User: A phenylalanine stands out among the leucines and valines of a helical patch on my target, the Fic family toxin component of a toxin-antitoxin system from Eubacteriales. The binder is an 89-residue minibinder.

Target sequence: MLDSALANPFQSFGDEELYPSIQAKAAQLCFGIVKNHPMVDGNKRLGTHVMLVFLALNGYELSYTQKELSGTILDLASGKIGAEDMLQWIISHQK

Starting binder: SAEGRRRARRLRRMVERARAAGPKSRRDLEELNRILLAVVAEVLRQWRAVKRGRGRERREAEETLAELIEILIRLLEVILAALARFRAQ

Predicted complex (target, then binder):
Amino acid sequence: MLDSALANPFQSFGDEELYPSIQAKAAQLCFGIVKNHPMVDGNKRLGTHVMLVFLALNGYELSYTQKELSGTILDLASGKIGAEDMLQWIISHQK
Amino acid sequence: SAEGRRRARRLRRMVERARAAGPKSRRDLEELNRILLAVVAEVLRQWRAVKRGRGRERREAEETLAELIEILIRLLEVILAALARFRAQ
């Protein structure tokens, strides 16, 4: 399993929580990229893509419609939901 | 900062080397995951530096962050190609 064998550099940094879940990391990464001030067109698409690829590399796939994903990312970008909400969305759409 | 720029250049070289290798094995995917986490960690480091910084320091962090985002985009393409090749086996 790719997800069980991989080192997590976030675990070795002193400021970070010890052993946050892969899903929590994915949500934070998506949030950070999407909410970064618009310096590059397509921040939403980039954040989404990074999140999904990171999950896939770690052995997690999600089940969703494009409408569900797009809607959730727009809510994240607009501030209607935060990283914790994104995490719950990921968990509820696993498999 | 000069340190952040050096790390970004190092990460760019790692991604270029990985791309050139045509990754497709499980070991290749494990290496790509290590590189992805390293790039992500540096993106987050520079993002925090942008939030905290002012003047020249902030501008340098912003420039480094933009470079890291381009590195990340390229890396995602490499990973997706590698995953496709891995799954076809």
């Amino acid at each position: 399993m790719l997800d069980s064998a991989l080192a997590n550099p976030f675990q070795s940094f002193g400021d970070e929580e010890l052993y946050p879940s892969i899903q929590a990391k994915a949500a934070q990464l998506c949030f950070g990229i999407v909410k970064n001030h618009p310096m590059v067109d397509g921040n939403k698409r980039l954040g989404t893509h990074v999140m999904l690829v990171f999950l896939a590399l770690n052995g997690y796939e999600l089940s969703y419609t494009q409408k569900e994903l797009s809607g959730t990312i727009l809510d994240l970008a607009s501030g209607k939901i935060g990283a914790e909400d994104m995490l719950q969305w990921i968990i509820s759409h696993q498999k | 900062s000069a340190e952040g720029r050096r790390r970004a250049r190092r990460l760019r070289r790692m991604v270029e080397r990985a791309r050139a290798a045509g990754p497709k094995s499980r070991r290749d995917l494990e290496e790509l995951n290590r590189i992805l986490l390293a790039v992500v960690a540096e993106v987050l480091r520079q993002w925090r530096a942008v939030k905290r910084g002012r003047g020249r320091e902030r501008r340098e962090a912003e420039e480094t962050l933009a470079e890291l985002i381009e590195i990340l985009i390229r890396l995602l393409e490499v990973i997706l190609a590698a995953l496709a090749r891995f799954r076809a086996q």

How do they meet?

Model: All structures and binding outcomes here are computed, not measured. That phenylalanine is target Phe54, and the binder lays its second and third helices across the surrounding patch. Each step modifies the best design so far and is compared with it.

User: What does swapping binder Arg45 to Tyr, in helix 2, do?

Model: It is predicted to be neutral, so the starting design stays. Arg45 rests against target Phe13, whereas tyrosine finds no lasting partner. That contact seems dispensable.

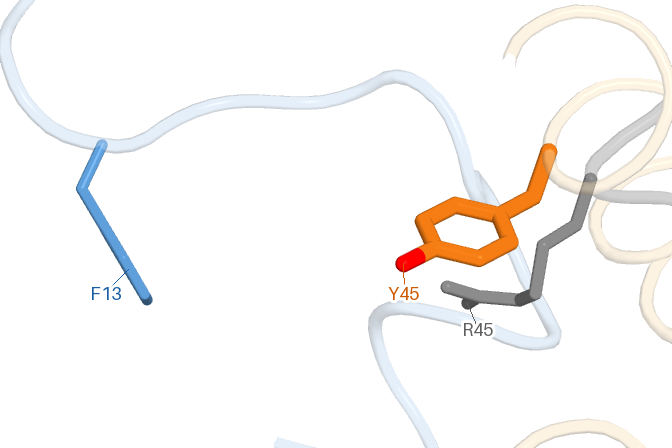
Arg45 to Tyr near target Phe13, with the old side chain gray, the new one orange and target residues blue. The close-ups each come from a single predicted structure, whose polar contacts are dashed; the discussion ignores those that don't recur across predictions.

User: And Leu36 to Val, on the same helix?

Model: Computed binding goes down sharply, and the swap is dropped. Leu36 lies against target Phe54; with valine, the binder cannot be placed reliably. Valine is still hydrophobic, but it is shorter and less suited to helices, so it may fail to reach the ring.

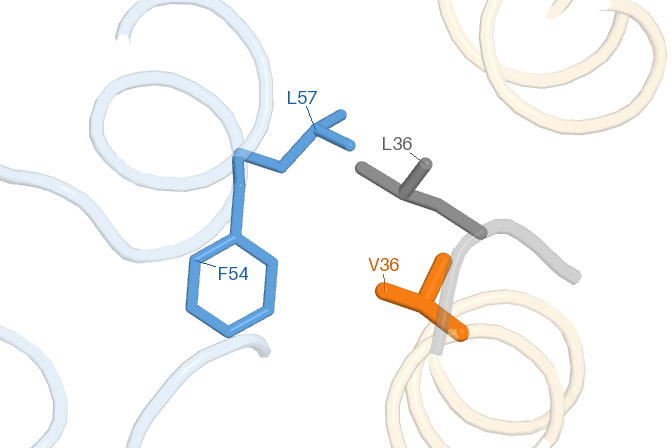
Leu36 to Val beside target Phe54 and Leu57.

User: What about Leu36 to Asn together with Arg48 to Lys?

Model: The pair scores far below the starting design. No dependable binding arrangement emerges. Arg48 has no regular target partner, so I suspect the small, polar asparagine facing target Phe54, though this step cannot separate the swaps. Both substitutions tried at position 36 give up leucine's long nonpolar reach.

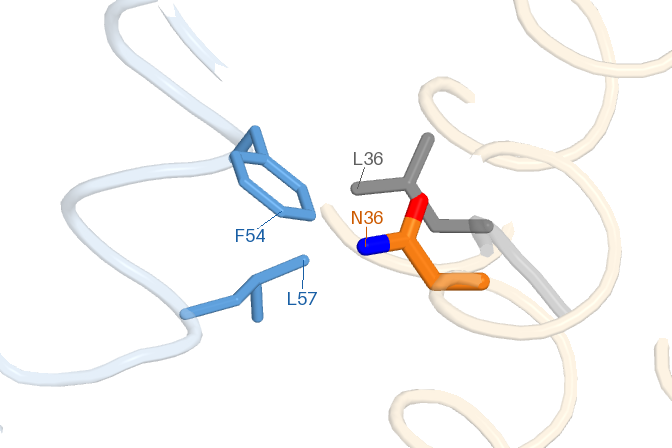
Leu36 to Asn beside target Phe54 and Leu57.

User: How does Asn33 to Ala, in helix 2, fare?

Model: Predicted binding is about unchanged, and the swap is not kept. Asn33 touches target Leu6 and Leu57 and hydrogen-bonds to Asn58; alanine retains only Leu57. Meanwhile, binder Val40 gains target Ile33 and binder Trp47 gains target Pro38. Either these compensate or the hydrogen bond adds little.

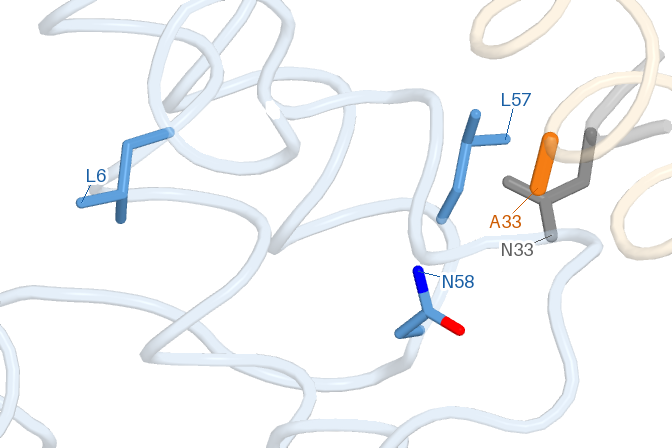
Asn33 to Ala with target Leu6, Leu57 and Asn58.

User: On helix 3, what happens with Leu76 to Ala?

Model: It is predicted to weaken binding, so leucine stays. Leu76 covers target Val50 and Val53, and the alanine variant has no trustworthy placement. A lone methyl group probably leaves that hydrophobic surface poorly filled.

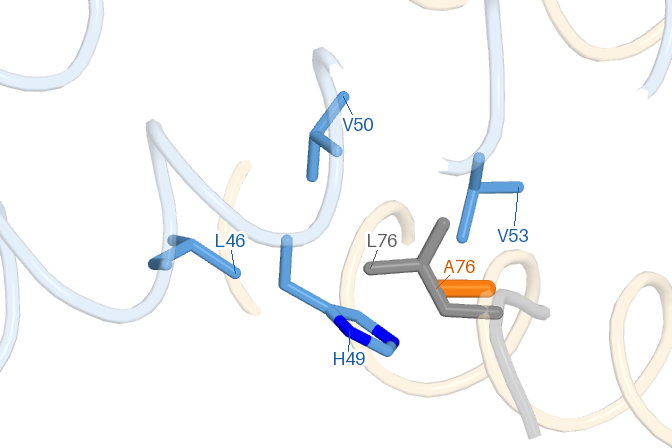
Leu76 to Ala with target Leu46, His49, Val50 and Val53.

User: And Leu72 to Met with Leu83 to Gln, both in helix 3?

Model: Together they are predicted to destabilize the complex severely, and neither is kept. Leu72 sits against target Val50, while Leu83 only grazes target Ala56 and Leu57. The variant's position on the target is uncertain. Methionine's flexibility, glutamine's polarity or both could be responsible.

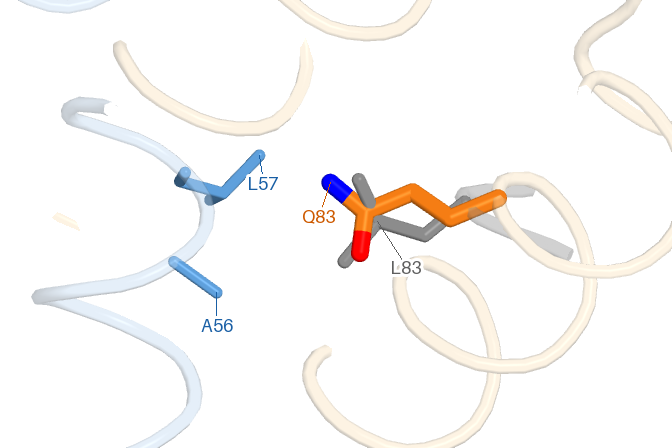
Leu83 to Gln near target Ala56 and Leu57, with the variant overlaid on the earlier design's pose.

User: Back on helix 2, what does Leu37 to Glu do?

Model: This swap is predicted to be strongly deleterious. Like its neighbor, Leu37 presses on target Phe54, and with glutamate no convincing complex forms. Burying a carboxylate against an aromatic ring likely costs it water without supplying a partner.

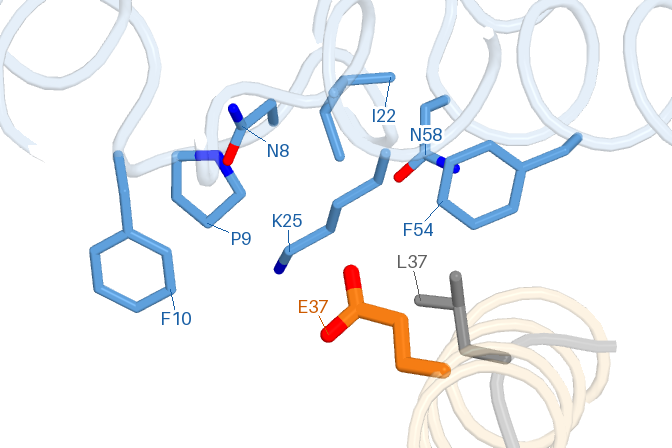
Leu37 to Glu with target residues including Phe10, Lys25 and Phe54.

User: What about Ala41 to Glu, a turn further along?

Model: It scores far below the starting design, which remains the best design so far. Ala41 has no persistent target contact, and the variant cannot be positioned with confidence, so contacts don't explain this. There may be no room for a larger, charged side chain.

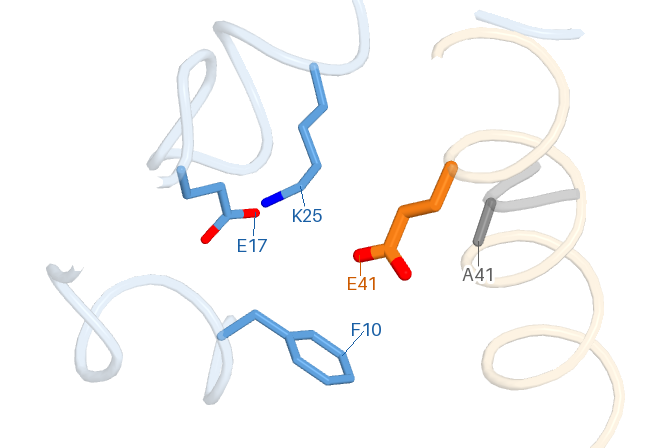
Ala41 to Glu near target Phe10, Glu17 and Lys25.

User: And Trp47 to Met, later in helix 2?

Model: It is predicted to strengthen binding greatly, making this the best design so far. Trp47 leans on target Asn36, in a loop. Methionine keeps that contact and adds target His37, while the binder shifts and its Leu44 meets target Ile33. A slim, flexible side chain may let the helix settle where the rigid indole does not.

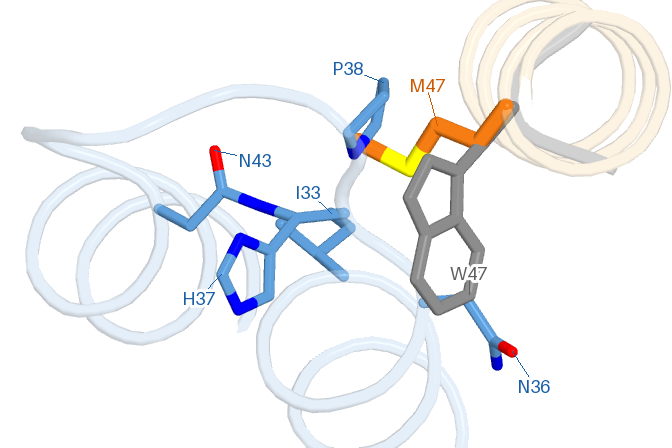
Trp47 to Met with target Ile33, Asn36, His37, Pro38 and Asn43, the old binder overlaid on the new pose.

User: With Met47 in place, how does Leu83 to Val do?

Model: Computed binding goes down a long way, so the swap is discarded. Leu83 now rests on target Ala56 and Leu57, but valine holds neither. The binder moves: its Leu29 and Asn33 lose target Leu57, and new contacts, such as binder Val40 with target Phe54, do not make up the difference. Leucine's reach appears to anchor this end.

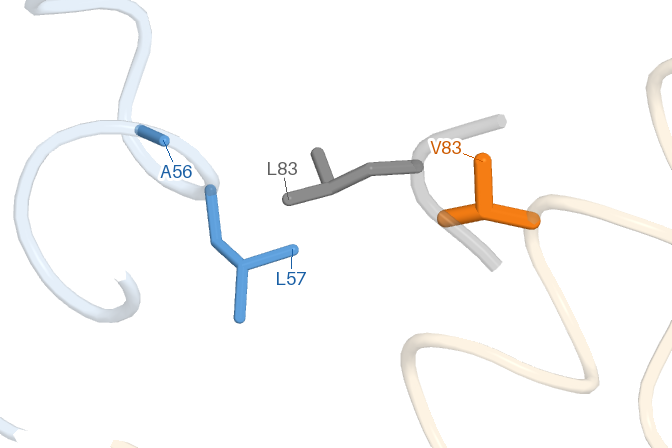
Leu83 to Val beside target Ala56 and Leu57.

User: What does Arg74 to Met, in helix 3, change?

Model: It scores level with the best design so far and is not adopted. Neither side chain engages the target consistently, which fits the indifference to losing this charge.

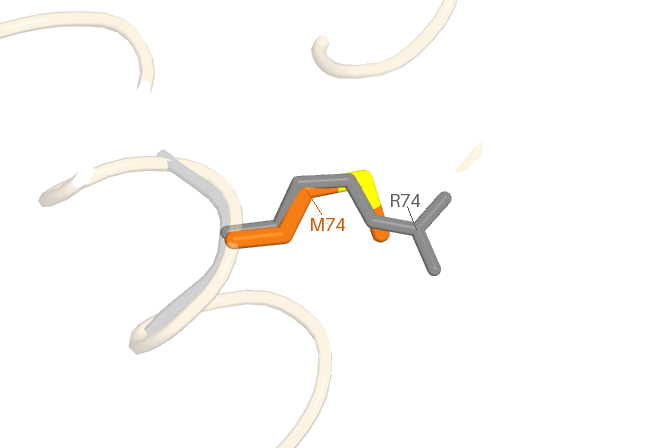
Arg74 to Met, with no target residue close enough to draw.

User: And binder Leu29 to Thr, in helix 2, with Leu76 to Pro?

Model: The combination is predicted to weaken binding greatly and is set aside. Binder Leu29 lies on target Leu57, whereas threonine just brushes Leu57 and Asn58. Leu76 spans target His49, Val50 and Val53, whereas proline only skims Val53. The binder shifts, and its Leu37 loses target Phe54. Proline disrupts helices and, like alanine, cannot fill leucine's space, but threonine may share the blame.

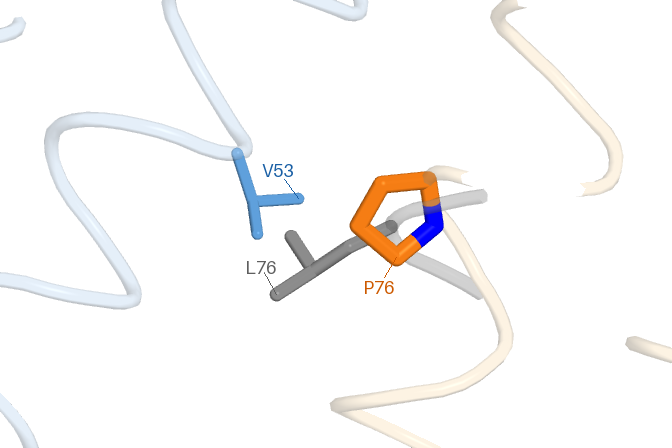
Leu76 to Pro near target Val53, with the old binder overlaid on the new pose.

User: How about Leu80 to Glu, in helix 3?

Model: It is predicted to stabilize the complex and joins Met47 in the best design so far. Leu80 contacts target Val53. Glutamate preserves that contact, presumably through its methylene groups, and adds a hydrogen bond to target His49. Here the carboxylate has a polar partner, which likely explains the gain.

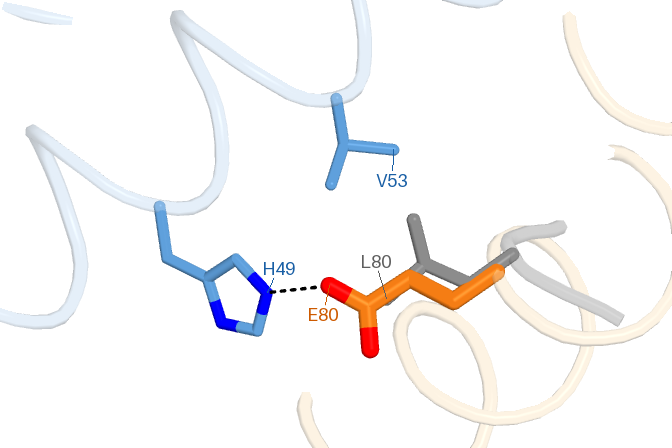
Leu80 to Glu with target His49 and Val53.

User: What happens with binder Leu29 to Met?

Model: The swap is predicted to be neutral, and leucine remains. Both side chains lie against target Leu57, so a hydrophobic residue of similar size seems sufficient.

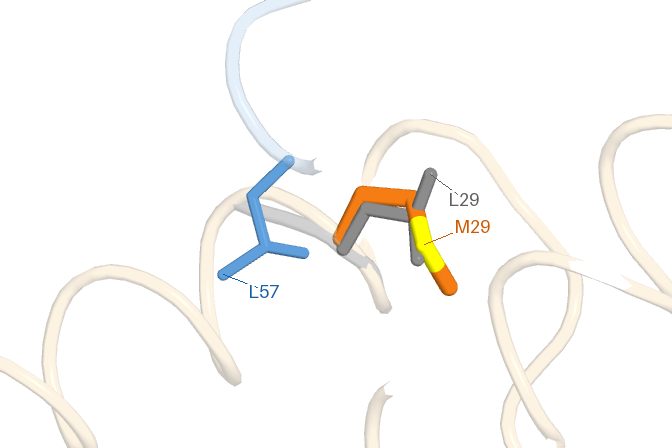
Binder Leu29 to Met beside target Leu57.

User: And Asn33 to Arg?

Model: It scores far below the best design so far. Asn33 sits against target Leu57 and hydrogen-bonds to Asn58; arginine leaves the binder without a reliable placement. Since alanine is tolerated in the starting design, added bulk or charge is a likelier cause than a missing hydrogen bond.

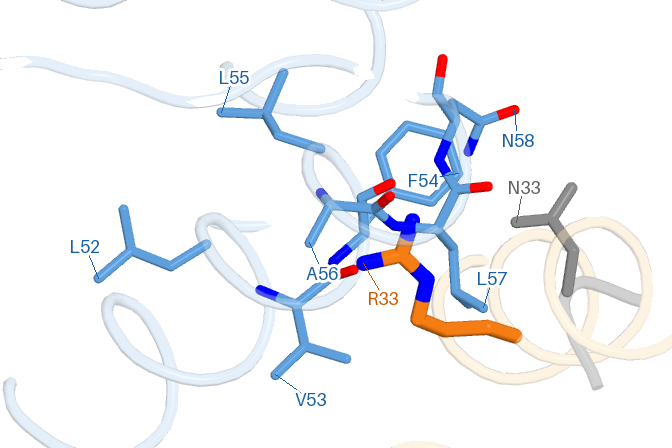
Asn33 to Arg near target Phe54, Leu57 and Asn58, with the variant overlaid on the earlier design's pose.

User: What does Leu83 to Gln do on its own?

Model: It is predicted to be highly deleterious and is not kept. Glutamine still touches target Leu57 but loses Ala56. The binder slides, and its Leu29 and Asn33 come off target Leu57, as they do with valine. This position seems to need both length and nonpolar character. Glutamine could therefore account for the earlier result with Met72, though that step starts from a different design.

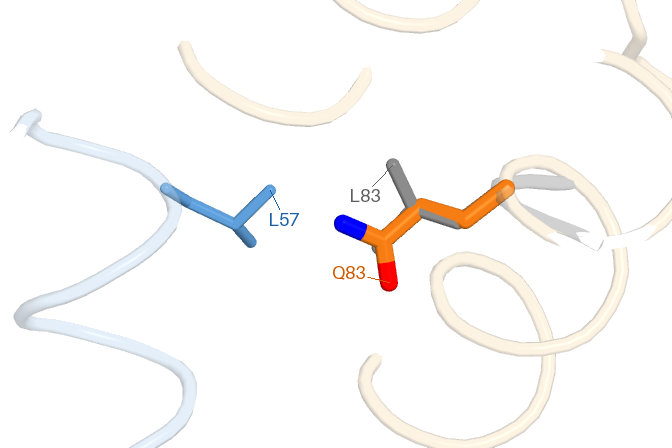
Leu83 to Gln beside target Leu57, with the old binder overlaid on the new pose.

User: And binder Val50 to Ala, in helix 2, with Ile73 to Glu, in helix 3?

Model: Computed binding goes up, and both swaps are carried forward. Binder Val50 hardly reaches target Pro38, whereas alanine nestles against it. Position 73 only grazes target Leu46 before and after. Alanine may allow a closer approach to the loop, and glutamate may suit a partly exposed position, but neither can be credited alone.

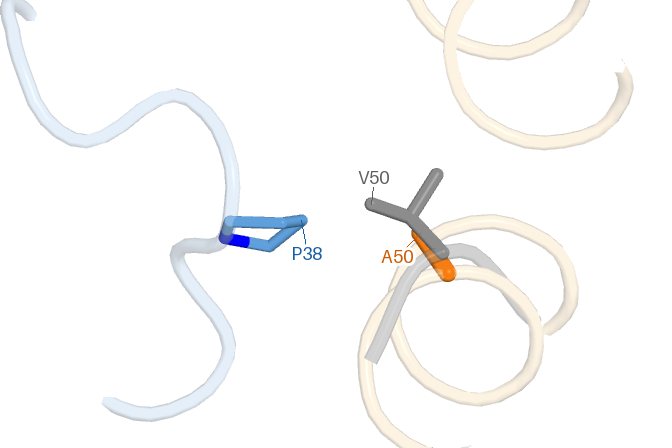
Binder Val50 to Ala beside target Pro38.

User: Which design comes out best overall?

Model: The one combining Trp47 to Met, Val50 to Ala, Ile73 to Glu and Leu80 to Glu. It scores far above the starting design, and its interface is predicted with confidence.

Final binder: SAEGRRRARRLRRMVERARAAGPKSRRDLEELNRILLAVVAEVLRQMRAAKRGRGRERREAEETLAELIEILERLLEVIEAALARFRAQ

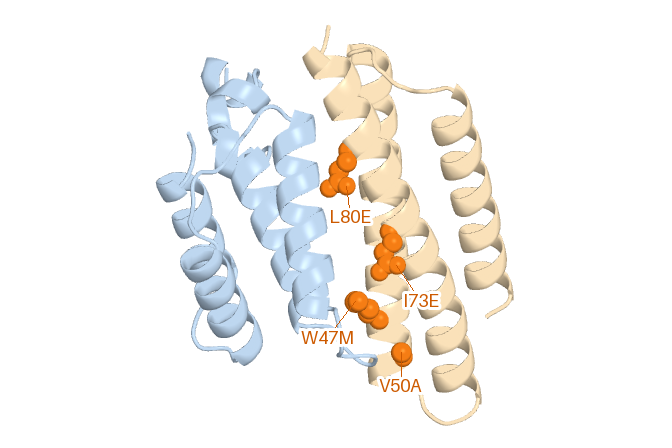
The whole final complex, with the target pale blue, the binder pale orange and side chains that differ from the start as orange spheres.

User: So what does this target want from a binder?

Model: The predictions favor a hydrophobic center built on leucines: binder Leu36 and Leu37 against target Phe54, Leu76 over target Val50 and Val53, and Leu83 on target Ala56 and Leu57. Binder Val40, Leu44, Ile69, Leu72 and Ile79 extend that surface, while binder position 29 accepts leucine or methionine.

At the target loop carrying Asn36 and Pro38, they favor methionine over tryptophan at binder position 47, and possibly alanine at 50. Charge fits where it has a partner: binder Glu80 hydrogen-bonds to target His49, and binder Arg87 forms a salt bridge with target Glu61, although no step tests that bridge.

The predictions argue against shortening the central leucines or making them polar, against proline within helix 3, and against large, charged side chains at binder positions 33 and 41, where small residues appear to fit.